# Fitting a nanobody to a DUF3192 protein

How does a binder grip oily side chains that sit among charged ones? The site on this DUF3192 domain-containing protein from Halieaceae mixes tryptophan, phenylalanine and methionine, which favor burial, with arginines and acidic residues, which need water or a polar partner. Every structure and binding change described here comes from computation on predicted interfaces, not from measurement.

The target sequence: MMLNRAAVLALVSLAGCAGVPDATDISEEISRGMNYEEIFVMLSDYEMERDFRGDATALQFCSGSNKNAEYVIVWFIGDQVEGVSQYYKEIPSDERCGWFFGEVDWAQAPTAVKTELYIE

The starting nanobody: QVQLQESGGGLVQAGGSLRLSCAASGRNLILLAMGWFRQAPGTEREFVAAIDTDDGTTYYADSVKGRFTISIDKAKNTVYLQMNSLKPEDTAVYYCAALYEDEEGFTRPYWGQGTQVTVSS

Residues are numbered sequentially along each chain, not by an antibody scheme. The nanobody meets the target with its framework and its binding loops, CDR1, CDR2 and CDR3. All mutations are in the nanobody, and each variant is compared with the parent sequence, meaning the best design so far.

1. Leu99 in CDR3 rests against the target's Arg96 and Trp99. Would Leu99Asn make the binder better? Probably not; it looks worse, and leucine stays. The variant has no reliably predicted binding position, but a polar amide is plausibly a poor substitute for hydrocarbon beside a tryptophan ring.

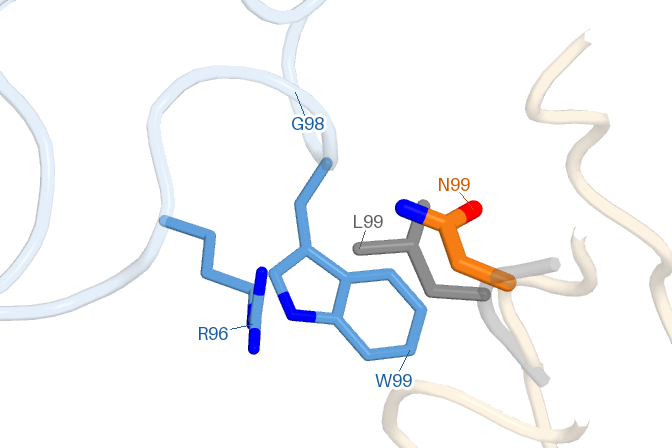
Leu99Asn, overlaid on the parent's pose near target Arg96, Gly98 and Trp99, with the old side chain gray, the new one orange and target residues blue. Throughout, dashed lines are the polar contacts of just the one model drawn; the text counts only contacts that most of the models share.

2. Tyr59 in CDR2 lies against the target's loop residues Asp94 and Glu95. Should we expect Tyr59Thr to leave binding intact, or change it? Change it for the better, the prediction says. Threonine touches Glu95 and hydrogen-bonds to it, suggesting that the shorter side chain puts its hydroxyl where this acidic loop can use it. Thr59 joins the parent sequence.

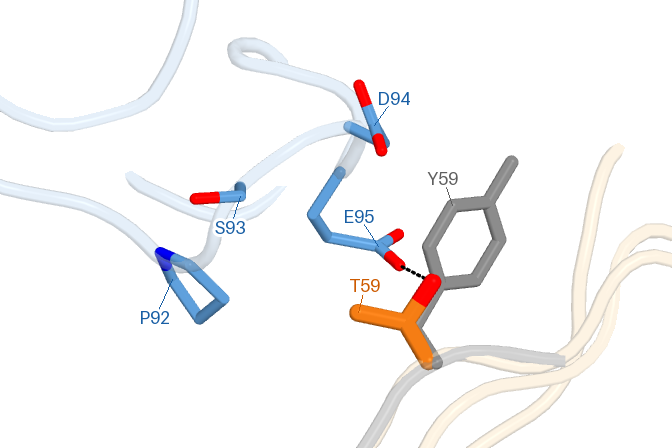
Tyr59Thr beside target Pro92, Ser93, Asp94 and Glu95.

3. Pro109 in CDR3 touches the target's Trp99. What is the predicted consequence of Pro109Lys? Improvement. Lysine keeps that contact and adds a hydrogen bond to the Trp99 backbone. Proline cannot donate such a bond, which may explain the gain. Lys109 is carried forward.

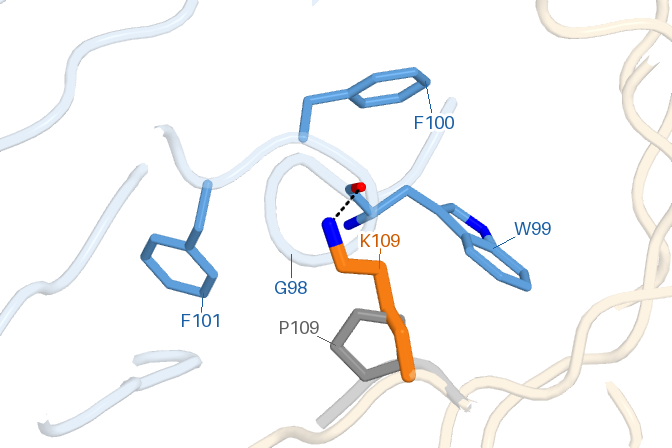
Pro109Lys with target Gly98, Trp99, Phe100 and Phe101.

4. Ala33 in CDR1 sets its methyl group against the target's Trp99. Does the Ala33Val variant bind less well than the parent sequence? Yes, it is predicted to bind far less well, and it is dropped. No dependable model of the complex emerges. Valine branches right next to the backbone and may have no way to turn its bulk clear of the ring.

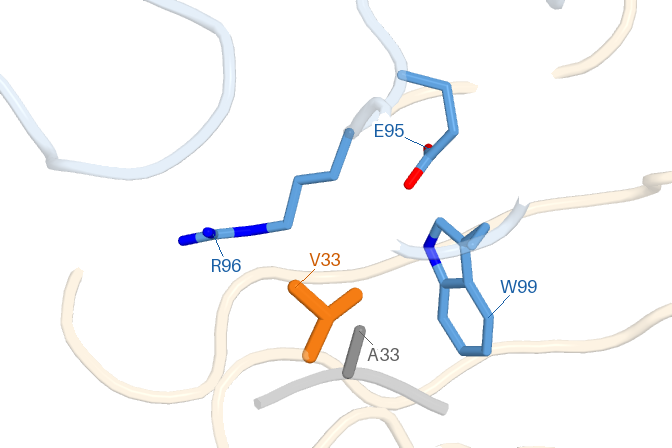
Ala33Val near target Glu95, Arg96 and Trp99.

5. Asp52 in CDR2 forms a salt bridge with the target's Arg96. Does Asp52Thr make the nanobody bind more tightly? No; computed binding is weaker, so aspartate remains. Threonine hardly reaches the arginine, and losing the charge pair with no hydrogen bond to replace it is the likely cost.

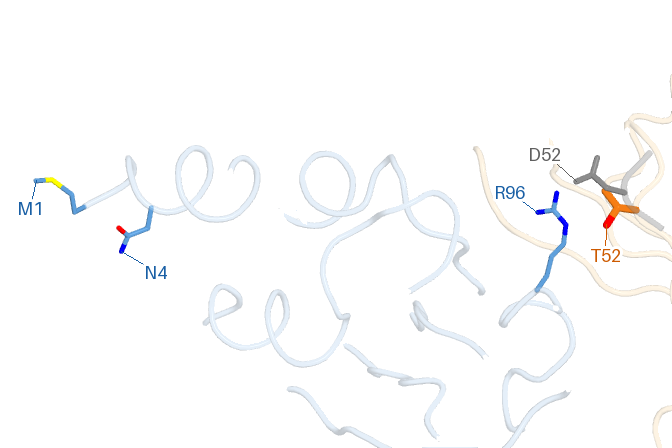
Asp52Thr with target Met1, Asn4 and Arg96.

6. Leu32 in CDR1 only grazes the target's Glu47 and Arg96. For someone deciding whether to order Leu32Phe, does it bind better or worse? Worse; predicted binding drops, and leucine is kept. The new ring does settle against Arg96, ordinarily a reasonable pairing, so the contacts do not explain the loss.

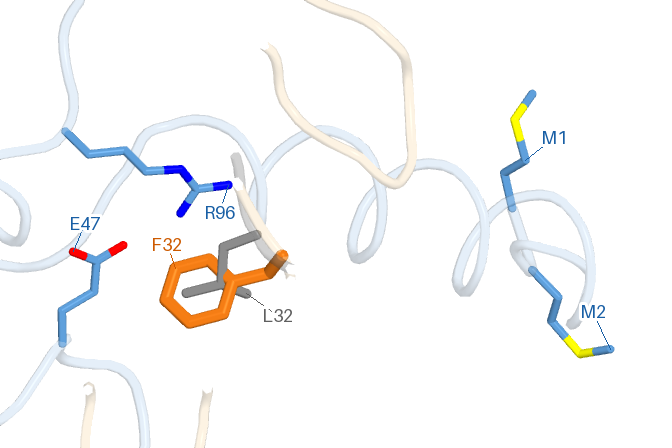
Leu32Phe among target Met1, Met2, Glu47 and Arg96.

7. In CDR1, Ala33 contacts the target's Trp99, while Met34 just brushes it. Would Ala33Gln with Met34His make the binder better? Probably not; it looks unchanged, and the parent sequence stands. Gln33 hydrogen-bonds to target Glu95 and Trp99 and lies against Arg96 and Trp99, while His34 stays marginal. However, the binder's Ala50 loses its packing with Trp99, as does Thr59 with Glu95. The gains and losses may cancel.

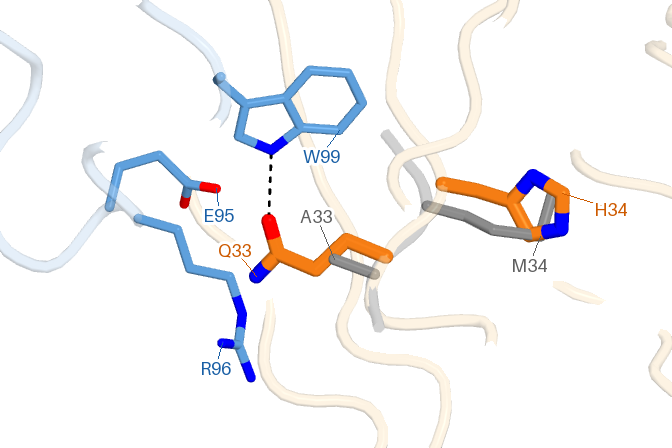
Ala33Gln and Met34His beside target Glu95, Arg96 and Trp99.

8. Asp52 pairs with the target's Arg96, and Phe106 in CDR3 nestles against target Phe40, Met48, Glu49, Arg50 and Leu59. Should Asp52Asn with Phe106Met leave binding intact, or change it? Leave it intact, by the calculation. Asparagine hydrogen-bonds to Arg96, methionine covers the same patch as the ring, and the binder's Thr107 picks up contact with target Glu47. Each replacement seems to preserve the old role, though neither is tested alone or adopted.

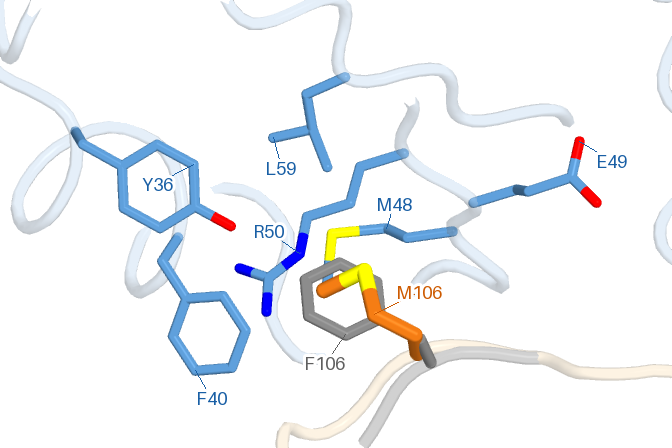
Phe106Met with target Tyr36, Phe40, Met48, Glu49, Arg50 and Leu59.

9. Ala33Leu puts a longer hydrocarbon where alanine meets the target's Trp99. What verdict describes the expected effect on binding? Decline, and a steep one, so alanine stays. The variant cannot be placed on the target with confidence. Since glutamine is tolerated here alongside Met34His, size alone seems an incomplete explanation. Leucine and valine may fare badly because their bulk is branched and offers no compensating hydrogen bonds.

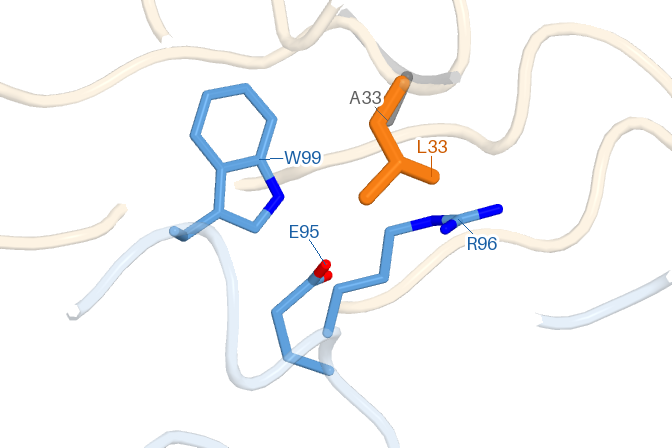
Ala33Leu, overlaid on the parent's pose near target Glu95, Arg96 and Trp99.

10. Gly35 in CDR1 makes only glancing contact with the target's Trp99. Does the Gly35Phe variant bind less well than the parent sequence? Yes, much less well in the model, and it is set aside. Its binding position is uncertain, but glycine's lack of a side chain probably leaves space that the tryptophan needs.

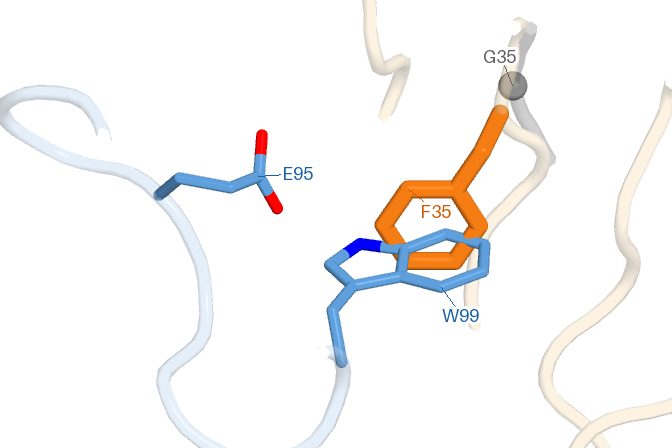
Gly35Phe, overlaid on the parent's pose near target Glu95 and Trp99.

11. Ala97, at the start of CDR3, also touches the target's Trp99. Does Ala97Trp give tighter binding? No; predicted binding is far weaker, and alanine is retained. There is no trustworthy structure to inspect, though the added ring system plausibly competes for the room occupied by the target's own.

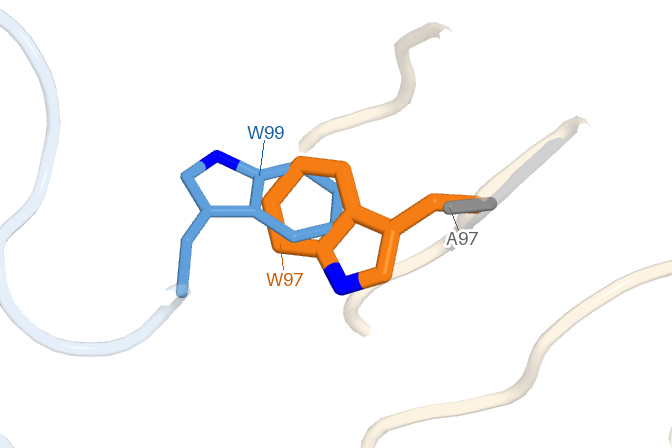
Ala97Trp, overlaid on the parent's pose beside target Trp99.

12. Asp55 in CDR2 has no lasting contact with the target. If we order Asp55Asn, should we expect better or worse binding? Neither; it is predicted to be about the same, and the parent sequence is unchanged. Asparagine finds no stable partner either, so this charge appears to matter little.

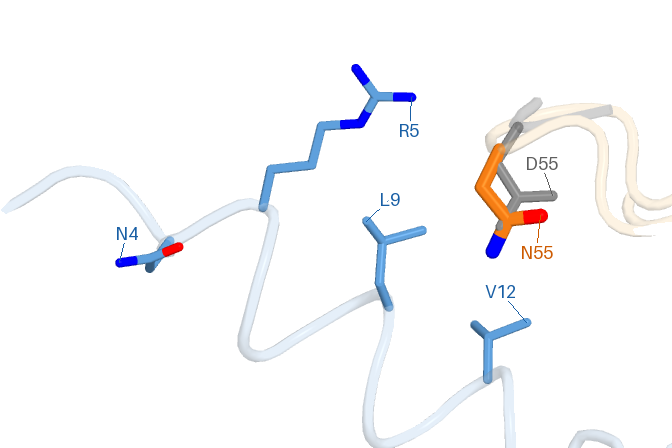
Asp55Asn with target Asn4, Arg5, Leu9 and Val12.

13. Thr107 in CDR3 shares a backbone-to-backbone hydrogen bond with Met48 on a target strand, while Lys109 touches target Trp99 and bonds to its backbone. Would Thr107His with Lys109Pro make the binder better? Probably not; it looks far worse and is discarded. His107 keeps the backbone pairing, bonds additionally to the Met48 backbone and contacts target Glu47. Pro109 still touches Trp99 but loses the hydrogen bond, and the binder's Leu99 no longer rests on target Arg96. Undoing the earlier gain at 109 probably contributes, but histidine's share is unknown.

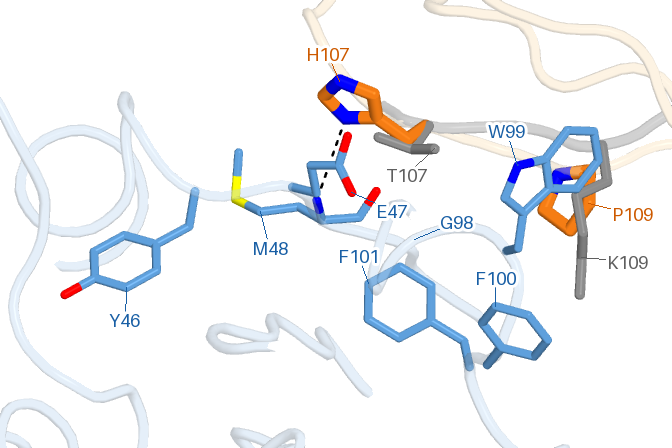
Thr107His and Lys109Pro near target Glu47, Met48, Gly98 and Trp99.

14. Glu101 in CDR3 makes a salt bridge with the target's Arg5, and Thr107 pairs through its backbone with target Met48. Should Glu101Arg with Thr107Val leave binding intact, or change it? Change it for the better, according to the model, and both enter the parent sequence. Arg101 gives up the bridge and only skims target Tyr46 and Glu47. Val107 keeps the backbone bond and fits against target Glu47 and Gly98. Swapping a hydroxyl for a methyl may improve packing, and a positive charge may suit nearby Glu47, but neither mutation can be credited alone.

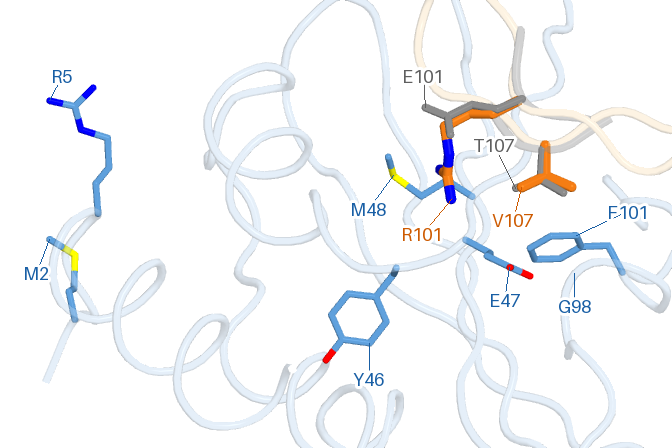
Glu101Arg and Thr107Val among target Arg5, Tyr46, Glu47, Met48 and Gly98.

15. Asn28 in CDR1 makes no consistent contact with the target. What is the computed effect of Asn28Asp on binding? None, so it is not kept. Aspartate also stays unengaged, which probably explains the result. The binder's Leu32 gains contact with target Arg96, without evident benefit.

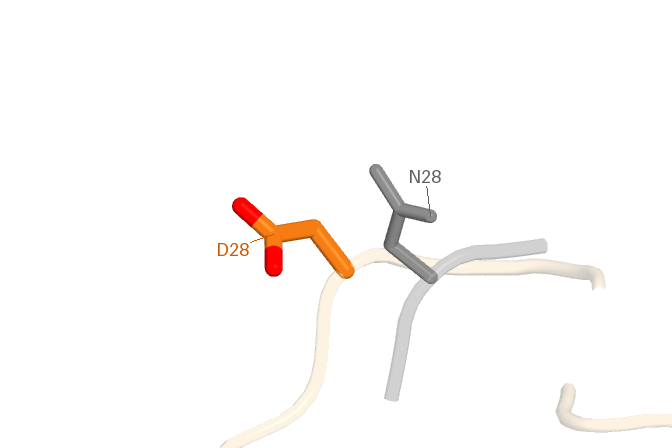
Asn28Asp, with no target residue close enough to be drawn.

16. Phe106 covers the target's nonpolar Phe40, Met48 and Leu59, along with Glu49 and Arg50. Does the Phe106Asp variant bind less well than the parent sequence? Yes, the predicted loss is large, and phenylalanine stays. Aspartate touches Arg50 and forms a salt bridge with it but abandons the rest of the patch. That charge pair apparently cannot replace the nonpolar coverage that phenylalanine or methionine provides.

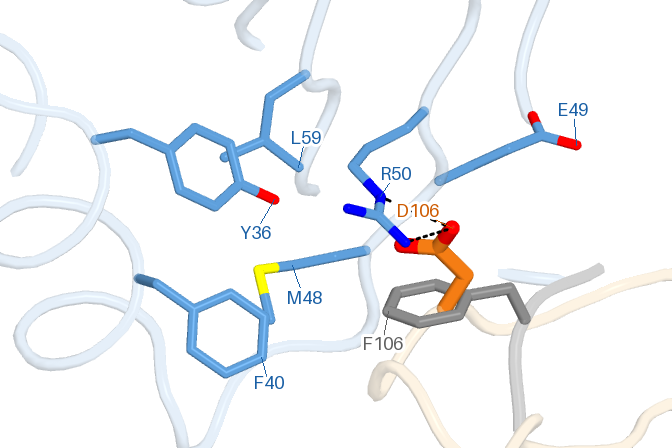
Phe106Asp with target Tyr36, Phe40, Met48, Glu49, Arg50 and Leu59.

17. In CDR3, Ala97 touches the target's Trp99, and Leu99 now lies against target Arg96, Gly98 and Trp99. Does Ala97Tyr with Leu99Tyr give tighter binding? No; modelled binding is far weaker, and neither is kept. No convincing bound arrangement is found. Crowding around Trp99 would fit the Ala97Trp result, although the effects of the tyrosines cannot be separated.

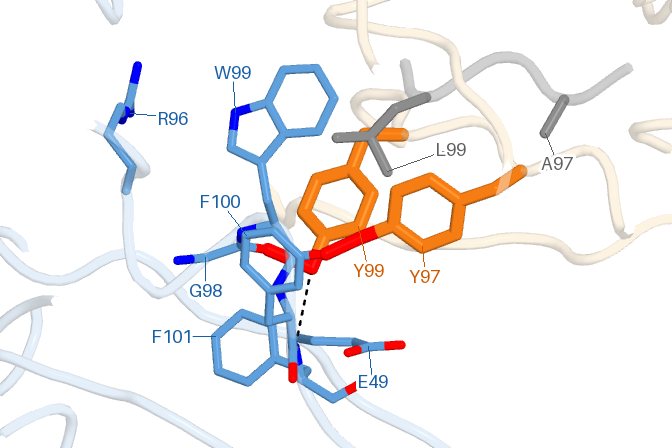
Ala97Tyr and Leu99Tyr, overlaid on the parent's pose near target Arg96, Gly98, Trp99 and Phe100.

The best design carries Tyr59Thr, Glu101Arg, Thr107Val and Pro109Lys. It is predicted to bind far better than the starting nanobody, with moderate confidence in the modelled interface.

Its sequence: QVQLQESGGGLVQAGGSLRLSCAASGRNLILLAMGWFRQAPGTEREFVAAIDTDDGTTTYADSVKGRFTISIDKAKNTVYLQMNSLKPEDTAVYYCAALYRDEEGFVRKYWGQGTQVTVSS

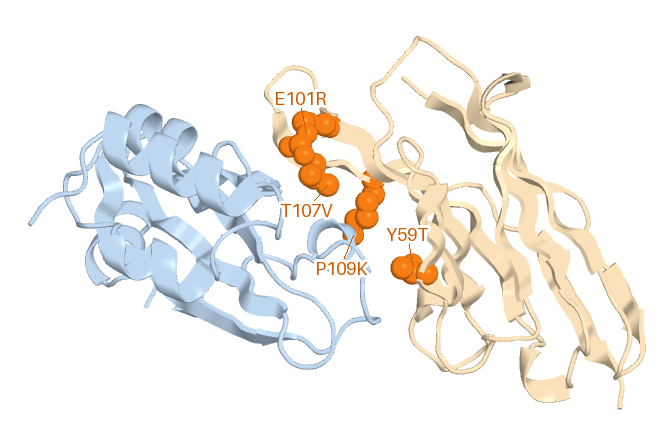
The whole final complex, with the target pale blue, the binder pale orange and side chains that differ from the start as orange spheres.

What does this target want from a binder? Above all, the predictions favor a nonpolar cradle with room for its Trp99. On the nanobody, small Ala33, Gly35, Ala50 and Ala97 line that space, alongside Phe37 and Leu99. The framework's Phe37 and Phe47 also cover target Phe100. A second patch, around target Phe40, Met48 and Leu59, calls for a large hydrophobic side chain at binder position 106, either phenylalanine or perhaps methionine.

Around these patches, the predictions favor well-placed polar partners: binder Asp52 for target Arg96, Thr59 for Glu95 and Lys109 for the Trp99 backbone. Binder Glu104 pairs with target Arg50, though its importance is untested. Binder position 107 holds the target's Met48 strand through its backbone, and valine there is favored in combination with Arg101.

The changes to avoid in the binder are branched hydrocarbons at 33, aromatic rings at 32, 35 or 97, asparagine at 99, a short acid at 106 and a residue at 52 that lets go of target Arg96. Trading amides and acids at the noncontacting positions 28 and 55 brings no predicted gain.